# Tuning a minibinder against a PPPDE peptidase

The target is a PPPDE putative peptidase domain-containing protein from Glomeraceae, possibly just one domain of it.

Target sequence: MSSQITNSSTVDPSEIPLCKEQYITVYLNVYDMLPRGRITDICYRLGVGIFHSSVEILGREYNFGGHDSDYTGVFVTRPKQGPPNVTFKESITMGYTTMDKEEIKNVIDELSRAWRGNSYNLLTRNCNHFSSELCEQLVGKPAPSWINRAAKLGTFFPCVVPNGPGLDNGKK

Starting binder: NKDLEMVKELLKRLEEKGYEDEEVIEVIKEMIKEVEESEPSSPWERVYKAQIILALIIVLEILLNQ

Computed backbone of the complex, before any changes:
């Protein structure tokens, strides 16, 4: 493909550096939410941990949490801090996007409208499903499967506590 | 953070006492009820509540289906 360049300056073309794509790094920040002990070690017998993950881009960390209202469950936090007494486990470099800041904002705004707080489901639409979807839209790769393995295992068990909140009573 | 402290203390006591499986099942059911009744006041607390419940459900399902 040939390109047409209209010069509006006096700069020597041989001195113009090659145009480089601007790219923005996407991180997936993973938190251990619960202290280690005998109970949580049972989860780890199956190769599962109980994790929260967030997407960091442009110095902000995007999270999804449930609530009872029909507005977004997406919320923003400072990267790699987490709440007190929660362990930051690791940050995974998911890749790079060539989207500019406006395009990134539009992706996040669209997901925020779709990921309503009252759409939260512990097993099928949780914080890690959101972060995986956002990673996929930004860099074309979902989150590593080990992050949400506990929720996947939960879908294979036919019996759950009947009246637990965040559980779909009577239907799995 | 009350829910976190409660979980830490209960896990520590279970480890120290060497509870039998049936006792662990009943403790886990109680913990689920207590966490269910908590009232989170921030988005982080809502995430934390959900993750505690998920952990307890996974442990409960493993014990009930062994």
């Amino acid at each position: 493909m040939s390109s047409q360049i209209t010069n509006s300056s006096t700069v020597d073309p041989s001195e113009i550096p090659l145009c480089k794509e601007q790219y923005i790094t996407v991180y997936l920040n993973v938190y251990d939410m619960l202290p280690r002990g005998r109970i949580t070690d049972i989860c780890y017998r199956l190769g599962v941990g109980i994790f929260h993950s967030s997407v960091e881009i442009l110095g902000r960390e995007y999270n999804f949490g449930g609530h009872d209202s029909d507005y977004t469950g997406v919320f923003v936090t400072r990267p790699k801090q987490g709440p007190p007494n929660v362990t930051f486990k690791e940050s995974i470099t998911m890749g790079y996007t060539t989207m500019d800041k406006e395009e990134i904002k539009n992706v996040i705004d669209e997901l925020s409208r779709a990921w309503r707080g009252n759409s939260y489901n512990l097993l099928t639409r949780n914080c890690n499903h959101f972060s995986s979807e956002l990673c996929e839209q930004l860099v074309g790769k979902p989150a590593p499967s080990w992050i949400n393995r506990a929720a996947k295992l939960g879908t294979f068990f036919p019996c759950v506590v009947p009246n637990g909140p965040g559980l779909d009573n009577g239907k799995k | 953070n009350k829910d976190l402290e409660m979980v830490k203390e209960l896990l520590k006591r279970l480890e120290e006492k060497g509870y039998e499986d049936e006792e662990v099942i009943e403790v886990i059911k109680e913990m689920i009820k207590e966490v269910e009744e908590s009232e989170p006041s921030s988005p982080w607390e809502r995430v934390y509540k959900a993750q505690i419940i998920l952990a307890l459900i996974i442990v409960l399902e493993i014990l009930l289906n062994q």

Every structure and binding outcome here is a computed prediction, and nothing has been measured.

## Trial 1: E15K/Q51F/I52F

Binder E15, in helix 1, contacts target G37 and hydrogen-bonds to the backbone of R38. In helix 3, Q51 lies against target M33 and I50 and hydrogen-bonds to the backbone of F51, while I52 grazes target L34. What happens with a charge reversal and two new aromatic rings?

Result: A large predicted loss, with no reliable binding pose. Lysine may repel target R38, and phenylalanine cannot replace glutamine's hydrogen bond, but no single swap can be blamed.

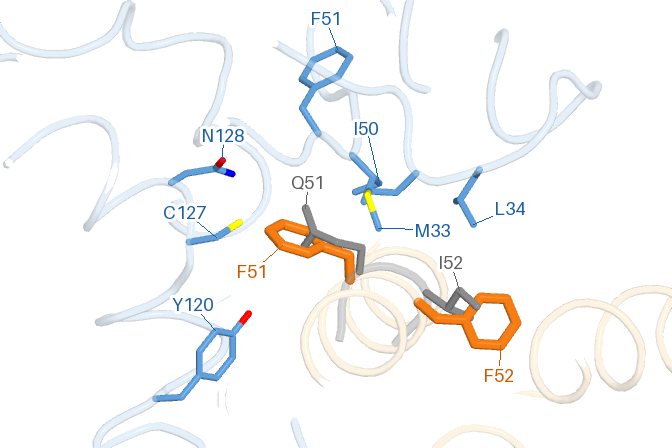
Q51F and I52F near target M33, L34, I50 and F51, with old side chains gray, new ones orange and target residues blue. The close-ups each come from a single predicted structure, whose polar contacts are dashed; only those that persist from model to model count as bonds in the text.

## Trial 2: E61N

Binder E61, in helix 3, rests against target F157. Does its charge matter?

Result: The design ranks about the same, so the starting binder remains the parent, the best design so far. Asparagine still meets target F157, suggesting that this contact needs no charge.

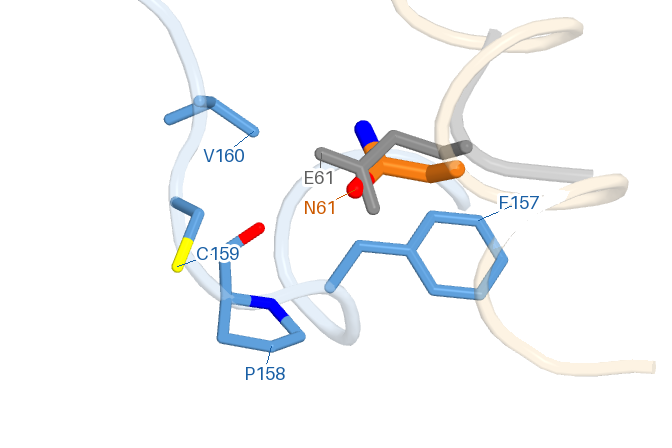
E61N beside target F157, P158, C159 and V160.

## Trial 3: W44M

Early in helix 3, binder W44 sits among target H52, F75, T77, G82 and P83. Can methionine do the same job?

Result: The swap is predicted to weaken binding and is dropped. The pose becomes uncertain, perhaps because a thin, flexible chain cannot cover the aromatic and proline surfaces that tryptophan's broad ring spans.

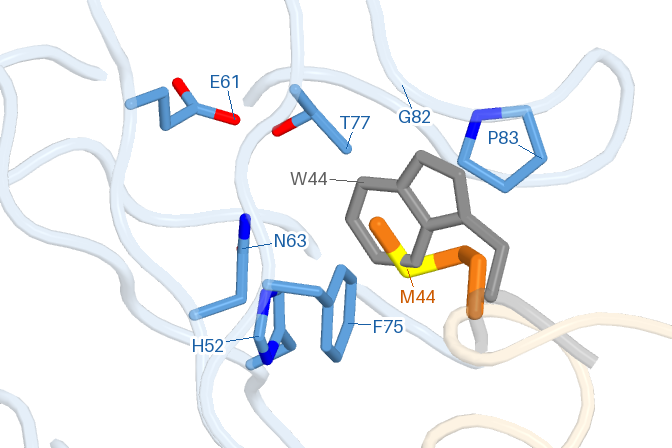
W44M among target H52, F75, T77, G82 and P83.

## Trial 4: L54V

Binder L54, midway along helix 3, fills a nonpolar patch of target I50, L122, A150 and A151. How does a smaller hydrophobic residue fare?

Result: It ranks lower, and leucine stays. No dependable pose emerges. Valine probably falls short of the patch, and it also favors helices less than leucine does.

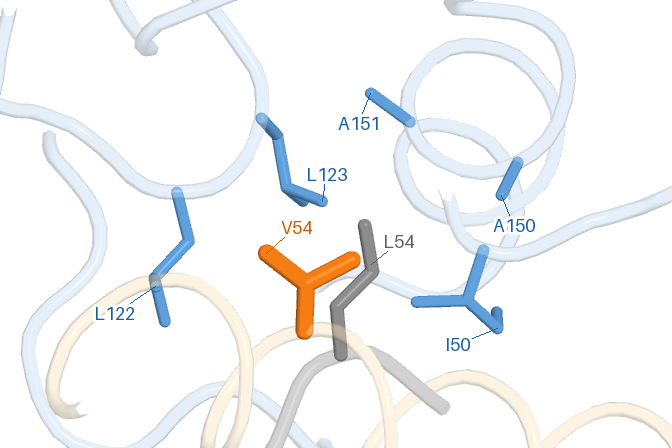
L54V with target I50, L122, A150 and A151.

## Trial 5: I57M

Binder I57, in helix 3, only brushes target L122 and L167. What does a longer, more flexible chain do?

Result: Predicted binding is essentially unchanged, and the parent stands. Methionine reaches target L122, V161 and P162, but these contacts bring no evident benefit.

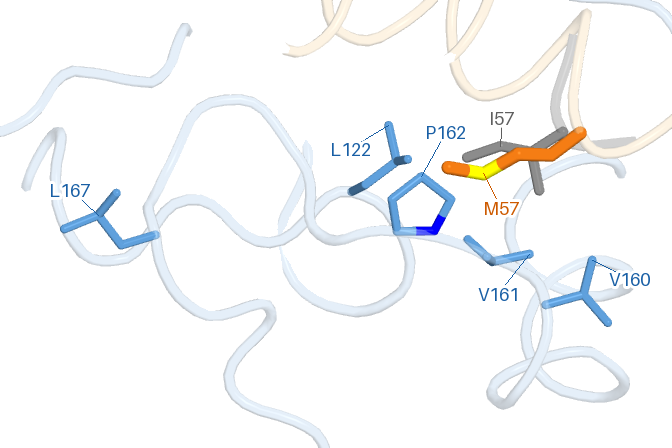
I57M near target L122, V161, P162 and L167.

## Trial 6: M6Y

Binder M6, in helix 1, has no lasting contact with the target. Can tyrosine make a difference here?

Result: M6Y is expected to enhance affinity and joins the parent. Tyrosine makes no lasting contact either, although binder V47 now meets target M33. The contacts do not clearly explain the gain.

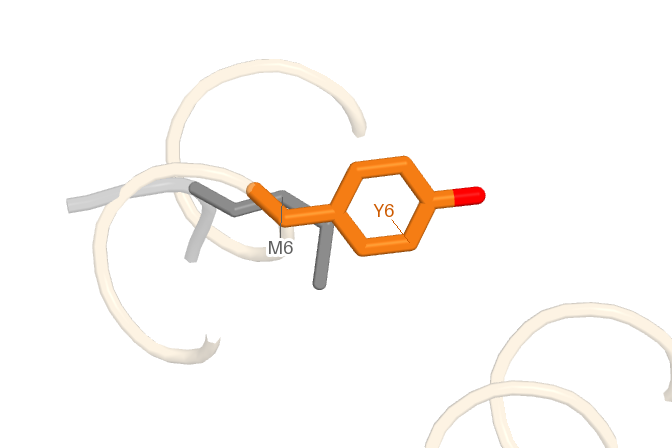
M6Y, with no target residue close enough to be drawn.

## Trial 7: L4M

In this parent, binder L4 in helix 1 just skims target N85. Does methionine change anything?

Result: The ranking holds level, so leucine is kept. Methionine finds no stable partner, suggesting that the faint contact contributes little.

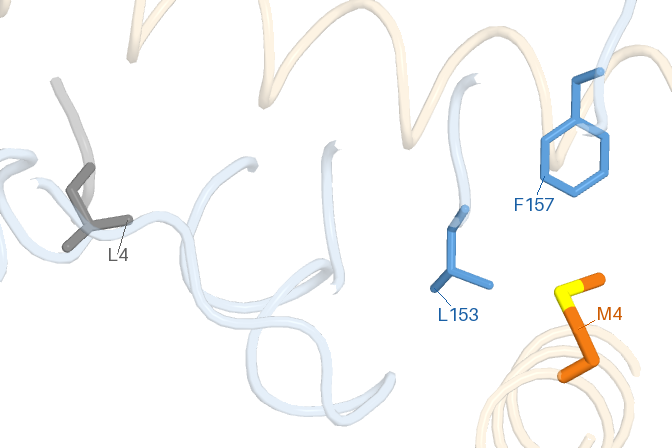
L4M with target L153 and F157, the old binder laid onto the new pose.

## Trial 8: I57L

Binder I57 now leans on target P162. What follows from moving the side chain's branch point?

Result: A predicted loss, and the swap is discarded. Leucine meets target V161 instead and the binder shifts, parting its L54 from target I50 and its V59 from target I39. Since methionine is tolerated here, leucine's particular shape may be what disturbs the fit.

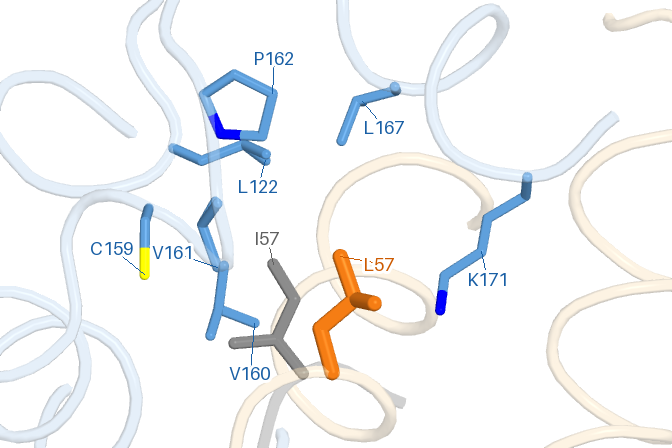
I57L near target L122, V161 and P162.

## Trial 9: I58A

Binder I58, in helix 3, presses against target C43 and A150. What if it shrinks to alanine?

Result: The swap is predicted to strengthen binding greatly and is carried forward. The binder repositions, bringing its A58 against target V48. Binder D3 gains target L122, binder V24 gains target I42, and binder E23 forms a salt bridge with target R38, while some contacts with target M33, L34 and I39 lapse. Isoleucine may have been too bulky to let the helix settle.

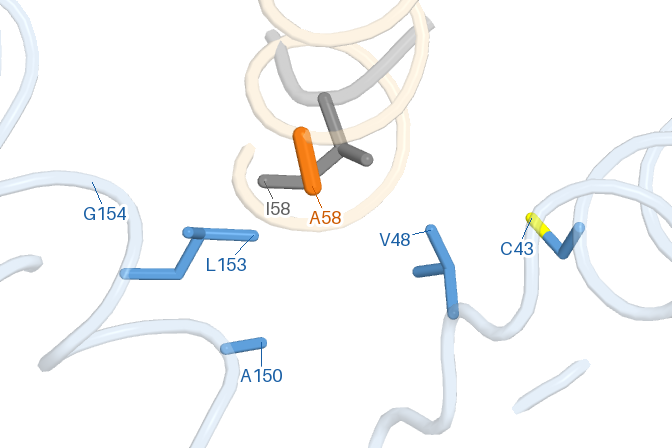
I58A among target C43, V48, A150 and L153.

## Trial 10: I52K

Binder I52 now touches target P35. How is a positive charge received here?

Result: There is no clear predicted change, and isoleucine stays. Lysine lets go of target P35 and binder E23 loses its salt bridge, while binder Y48 picks up target N85. Position 52 seems peripheral.

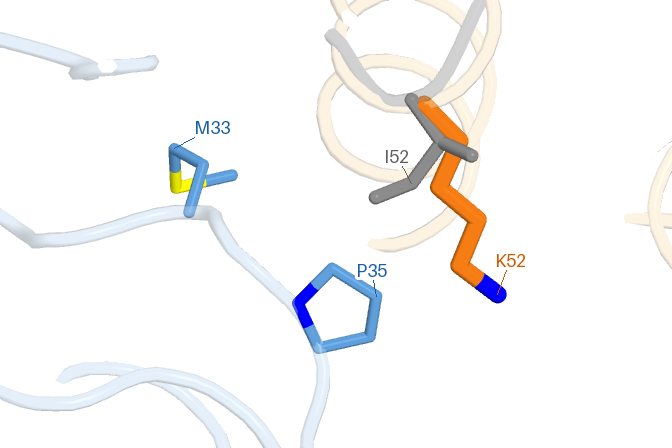
I52K beside target M33 and P35.

## Trial 11: L54D

Binder L54 still occupies the patch of target I50, L122, A150 and A151. Can aspartate take its place?

Result: The design ranks far lower and is set aside, with no trustworthy pose. Burying a charge among nonpolar groups is likely costly. Together with L54V, this suggests a need for both reach and hydrophobicity.

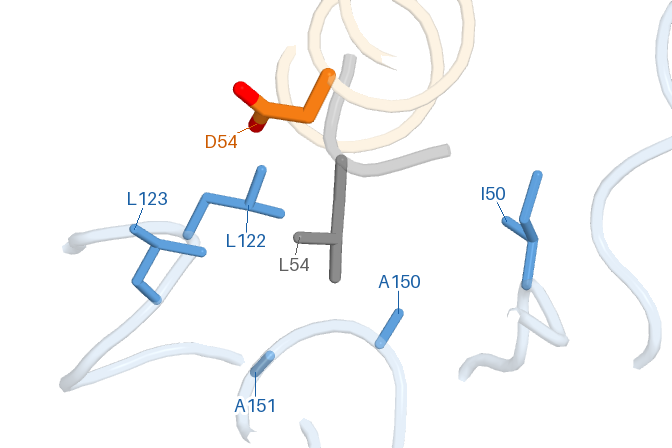
L54D with target I50, L122, A150 and A151.

## Trial 12: K2Y

Binder K2, at the start of helix 1, makes no persistent target contact. What does tyrosine do here?

Result: K2Y is expected to reduce affinity sharply, so lysine remains. Tyrosine finds no partner either, yet the binder moves: its E23, V27 and A58 lose target R38, I39 and V48, respectively. Local contacts do not explain the shift.

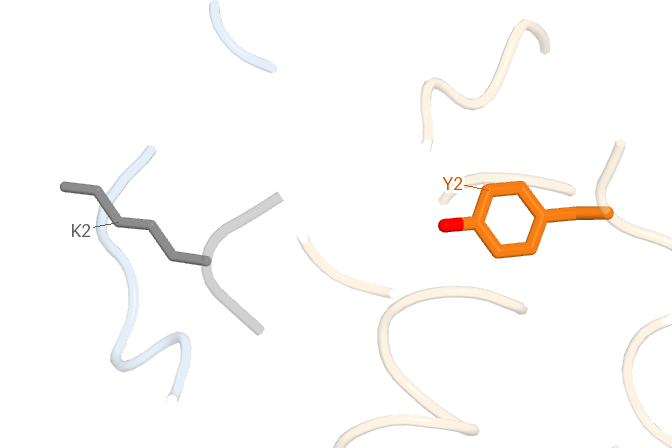
K2Y, with the old binder laid onto the new pose and no target residue close enough to be drawn.

## Trial 13: V27A/R46F/E61I

Binder V27, in helix 2, touches target R38, I39 and I42. In helix 3, R46 contacts target H67 and hydrogen-bonds to the backbone of G66, while E61 meets target F157. What comes of trimming the valine and making both charged residues nonpolar?

Result: A predicted gain, and all three swaps enter the parent. Binder A27 retains only target R38, F46 lies across target G65, G66 and Y120, and I61 touches target L153 and F157. Binder W44, V47 and L56 also gain target V86, C127 and I39, respectively, though the E23 salt bridge and W44's contact with target T77 go. Broader nonpolar contact may be responsible, but no swap can be credited alone.

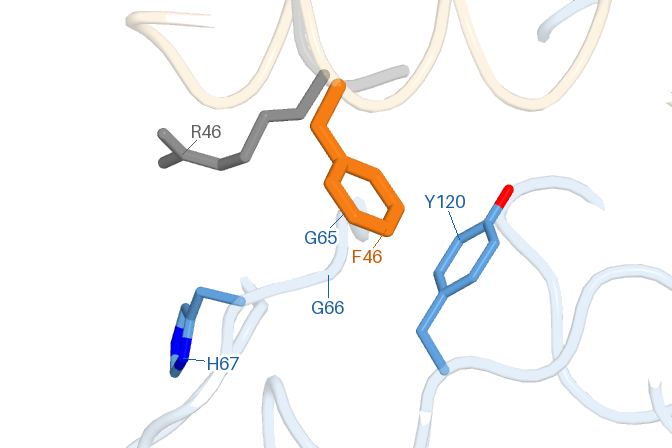
R46F beside target G65, G66, H67 and Y120.

## Trial 14: I52L

Binder I52 again rests on target P35. Does its branching matter?

Result: The two designs rank alike, leaving the parent as it is. Leucine keeps the contact with target P35, consistent with a tolerant position.

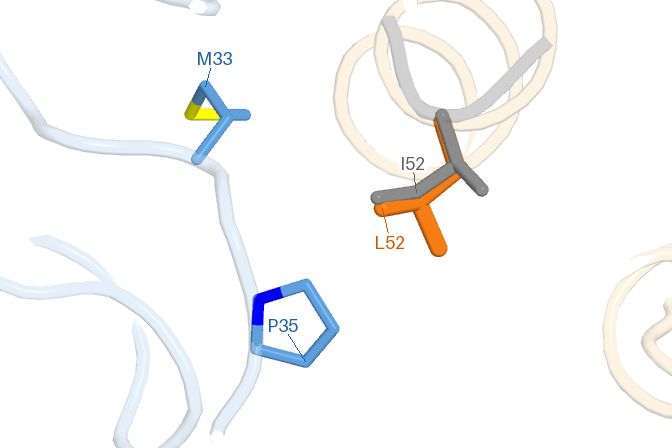
I52L beside target M33 and P35.

## Trial 15: E9M/V24A/I57V

Binder E9, in helix 1, has no regular target partner, V24 in helix 2 contacts target I42, and I57 grazes target L122. How do one new hydrophobic residue and two smaller ones add up?

Result: Predicted binding hardly moves, and none is adopted. Binder M9 reaches target V161 and P162, A24 only brushes target I42 and R45, and V57 still grazes target L122. The effects may cancel, or each may be small.

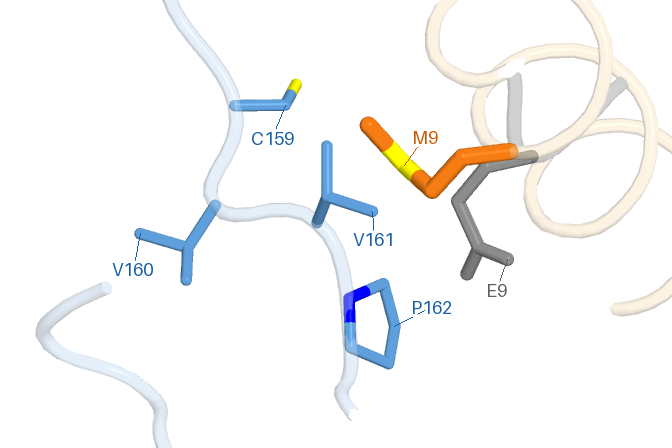
E9M near target V160, V161 and P162.

## Trial 16: Y6N

Binder Y6 now lightly touches target F157 and P158. What if it becomes a small polar residue?

Result: The design ranks about even with the parent, which keeps tyrosine. Asparagine still skims target F157, and the ring appears dispensable in this pose.

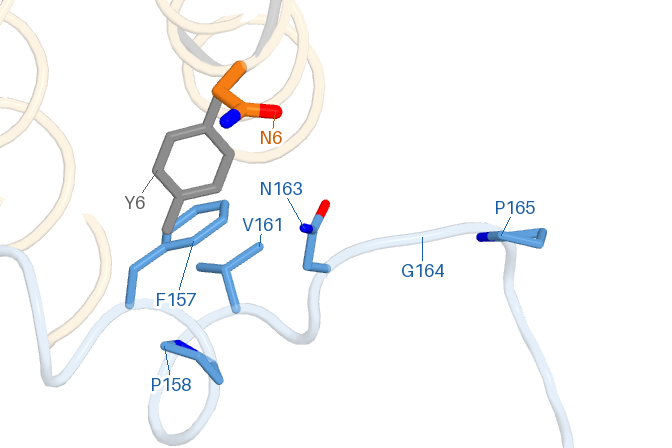
Y6N near target F157, P158 and V161.

## Trial 17: Y6R

Binder Y6 has the same light contact with target F157 and P158. How does a long, charged side chain compare?

Result: No real change in affinity is predicted, so tyrosine stays. Arginine makes only glancing contact with target L123 and C159. This position's tolerance leaves the earlier gain from M6Y unexplained.

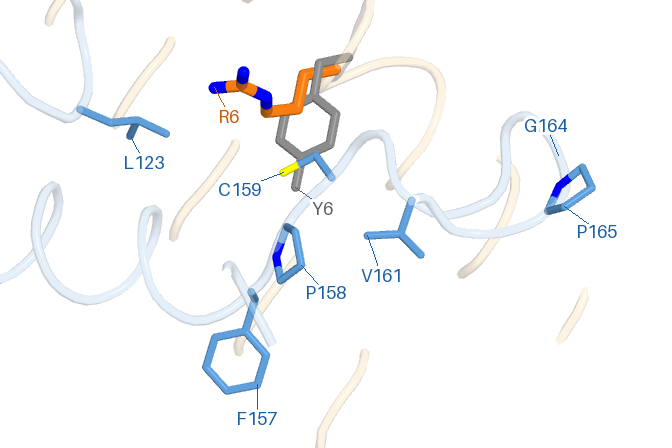
Y6R near target L123, F157, P158 and C159.

## What the predictions favor

The best design carries M6Y/V27A/R46F/I58A/E61I and ranks far higher than the start, with a confidently modelled interface.

Final binder: NKDLEYVKELLKRLEEKGYEDEEVIEAIKEMIKEVEESEPSSPWEFVYKAQIILALIAVLIILLNQ

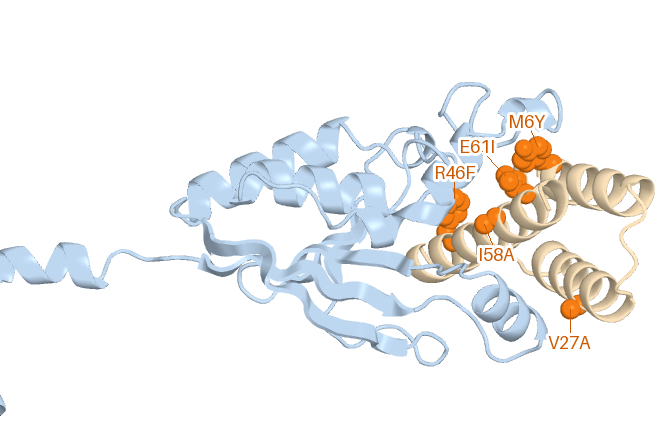
The final complex, with the target pale blue, the binder pale orange and side chains that differ from the start as orange spheres.

Helix 3 carries most of the interface. The predictions favor a large aromatic at binder position 44, against target H52, F75 and P83, and leucine at 54, against target I50, L122, A150 and A151. Position 58, beside target V48, does much better with alanine than isoleucine. Binder Q51 keeps its hydrogen bond to the backbone of target F51, though it is never tested alone.

Binder F46 by target Y120, I61 by target L153 and F157, and A27 by target R38 are favored as a set. In the final model, target R38 also forms salt bridges with binder E26 and E30.

Binder positions 4 and 52 tolerate the single swaps tried, as does 6 in the later pose. The predictions argue against methionine at 44, a short or charged residue at 54, leucine at 57, the E15K/Q51F/I52F combination and, despite its lack of target contact, tyrosine at 2.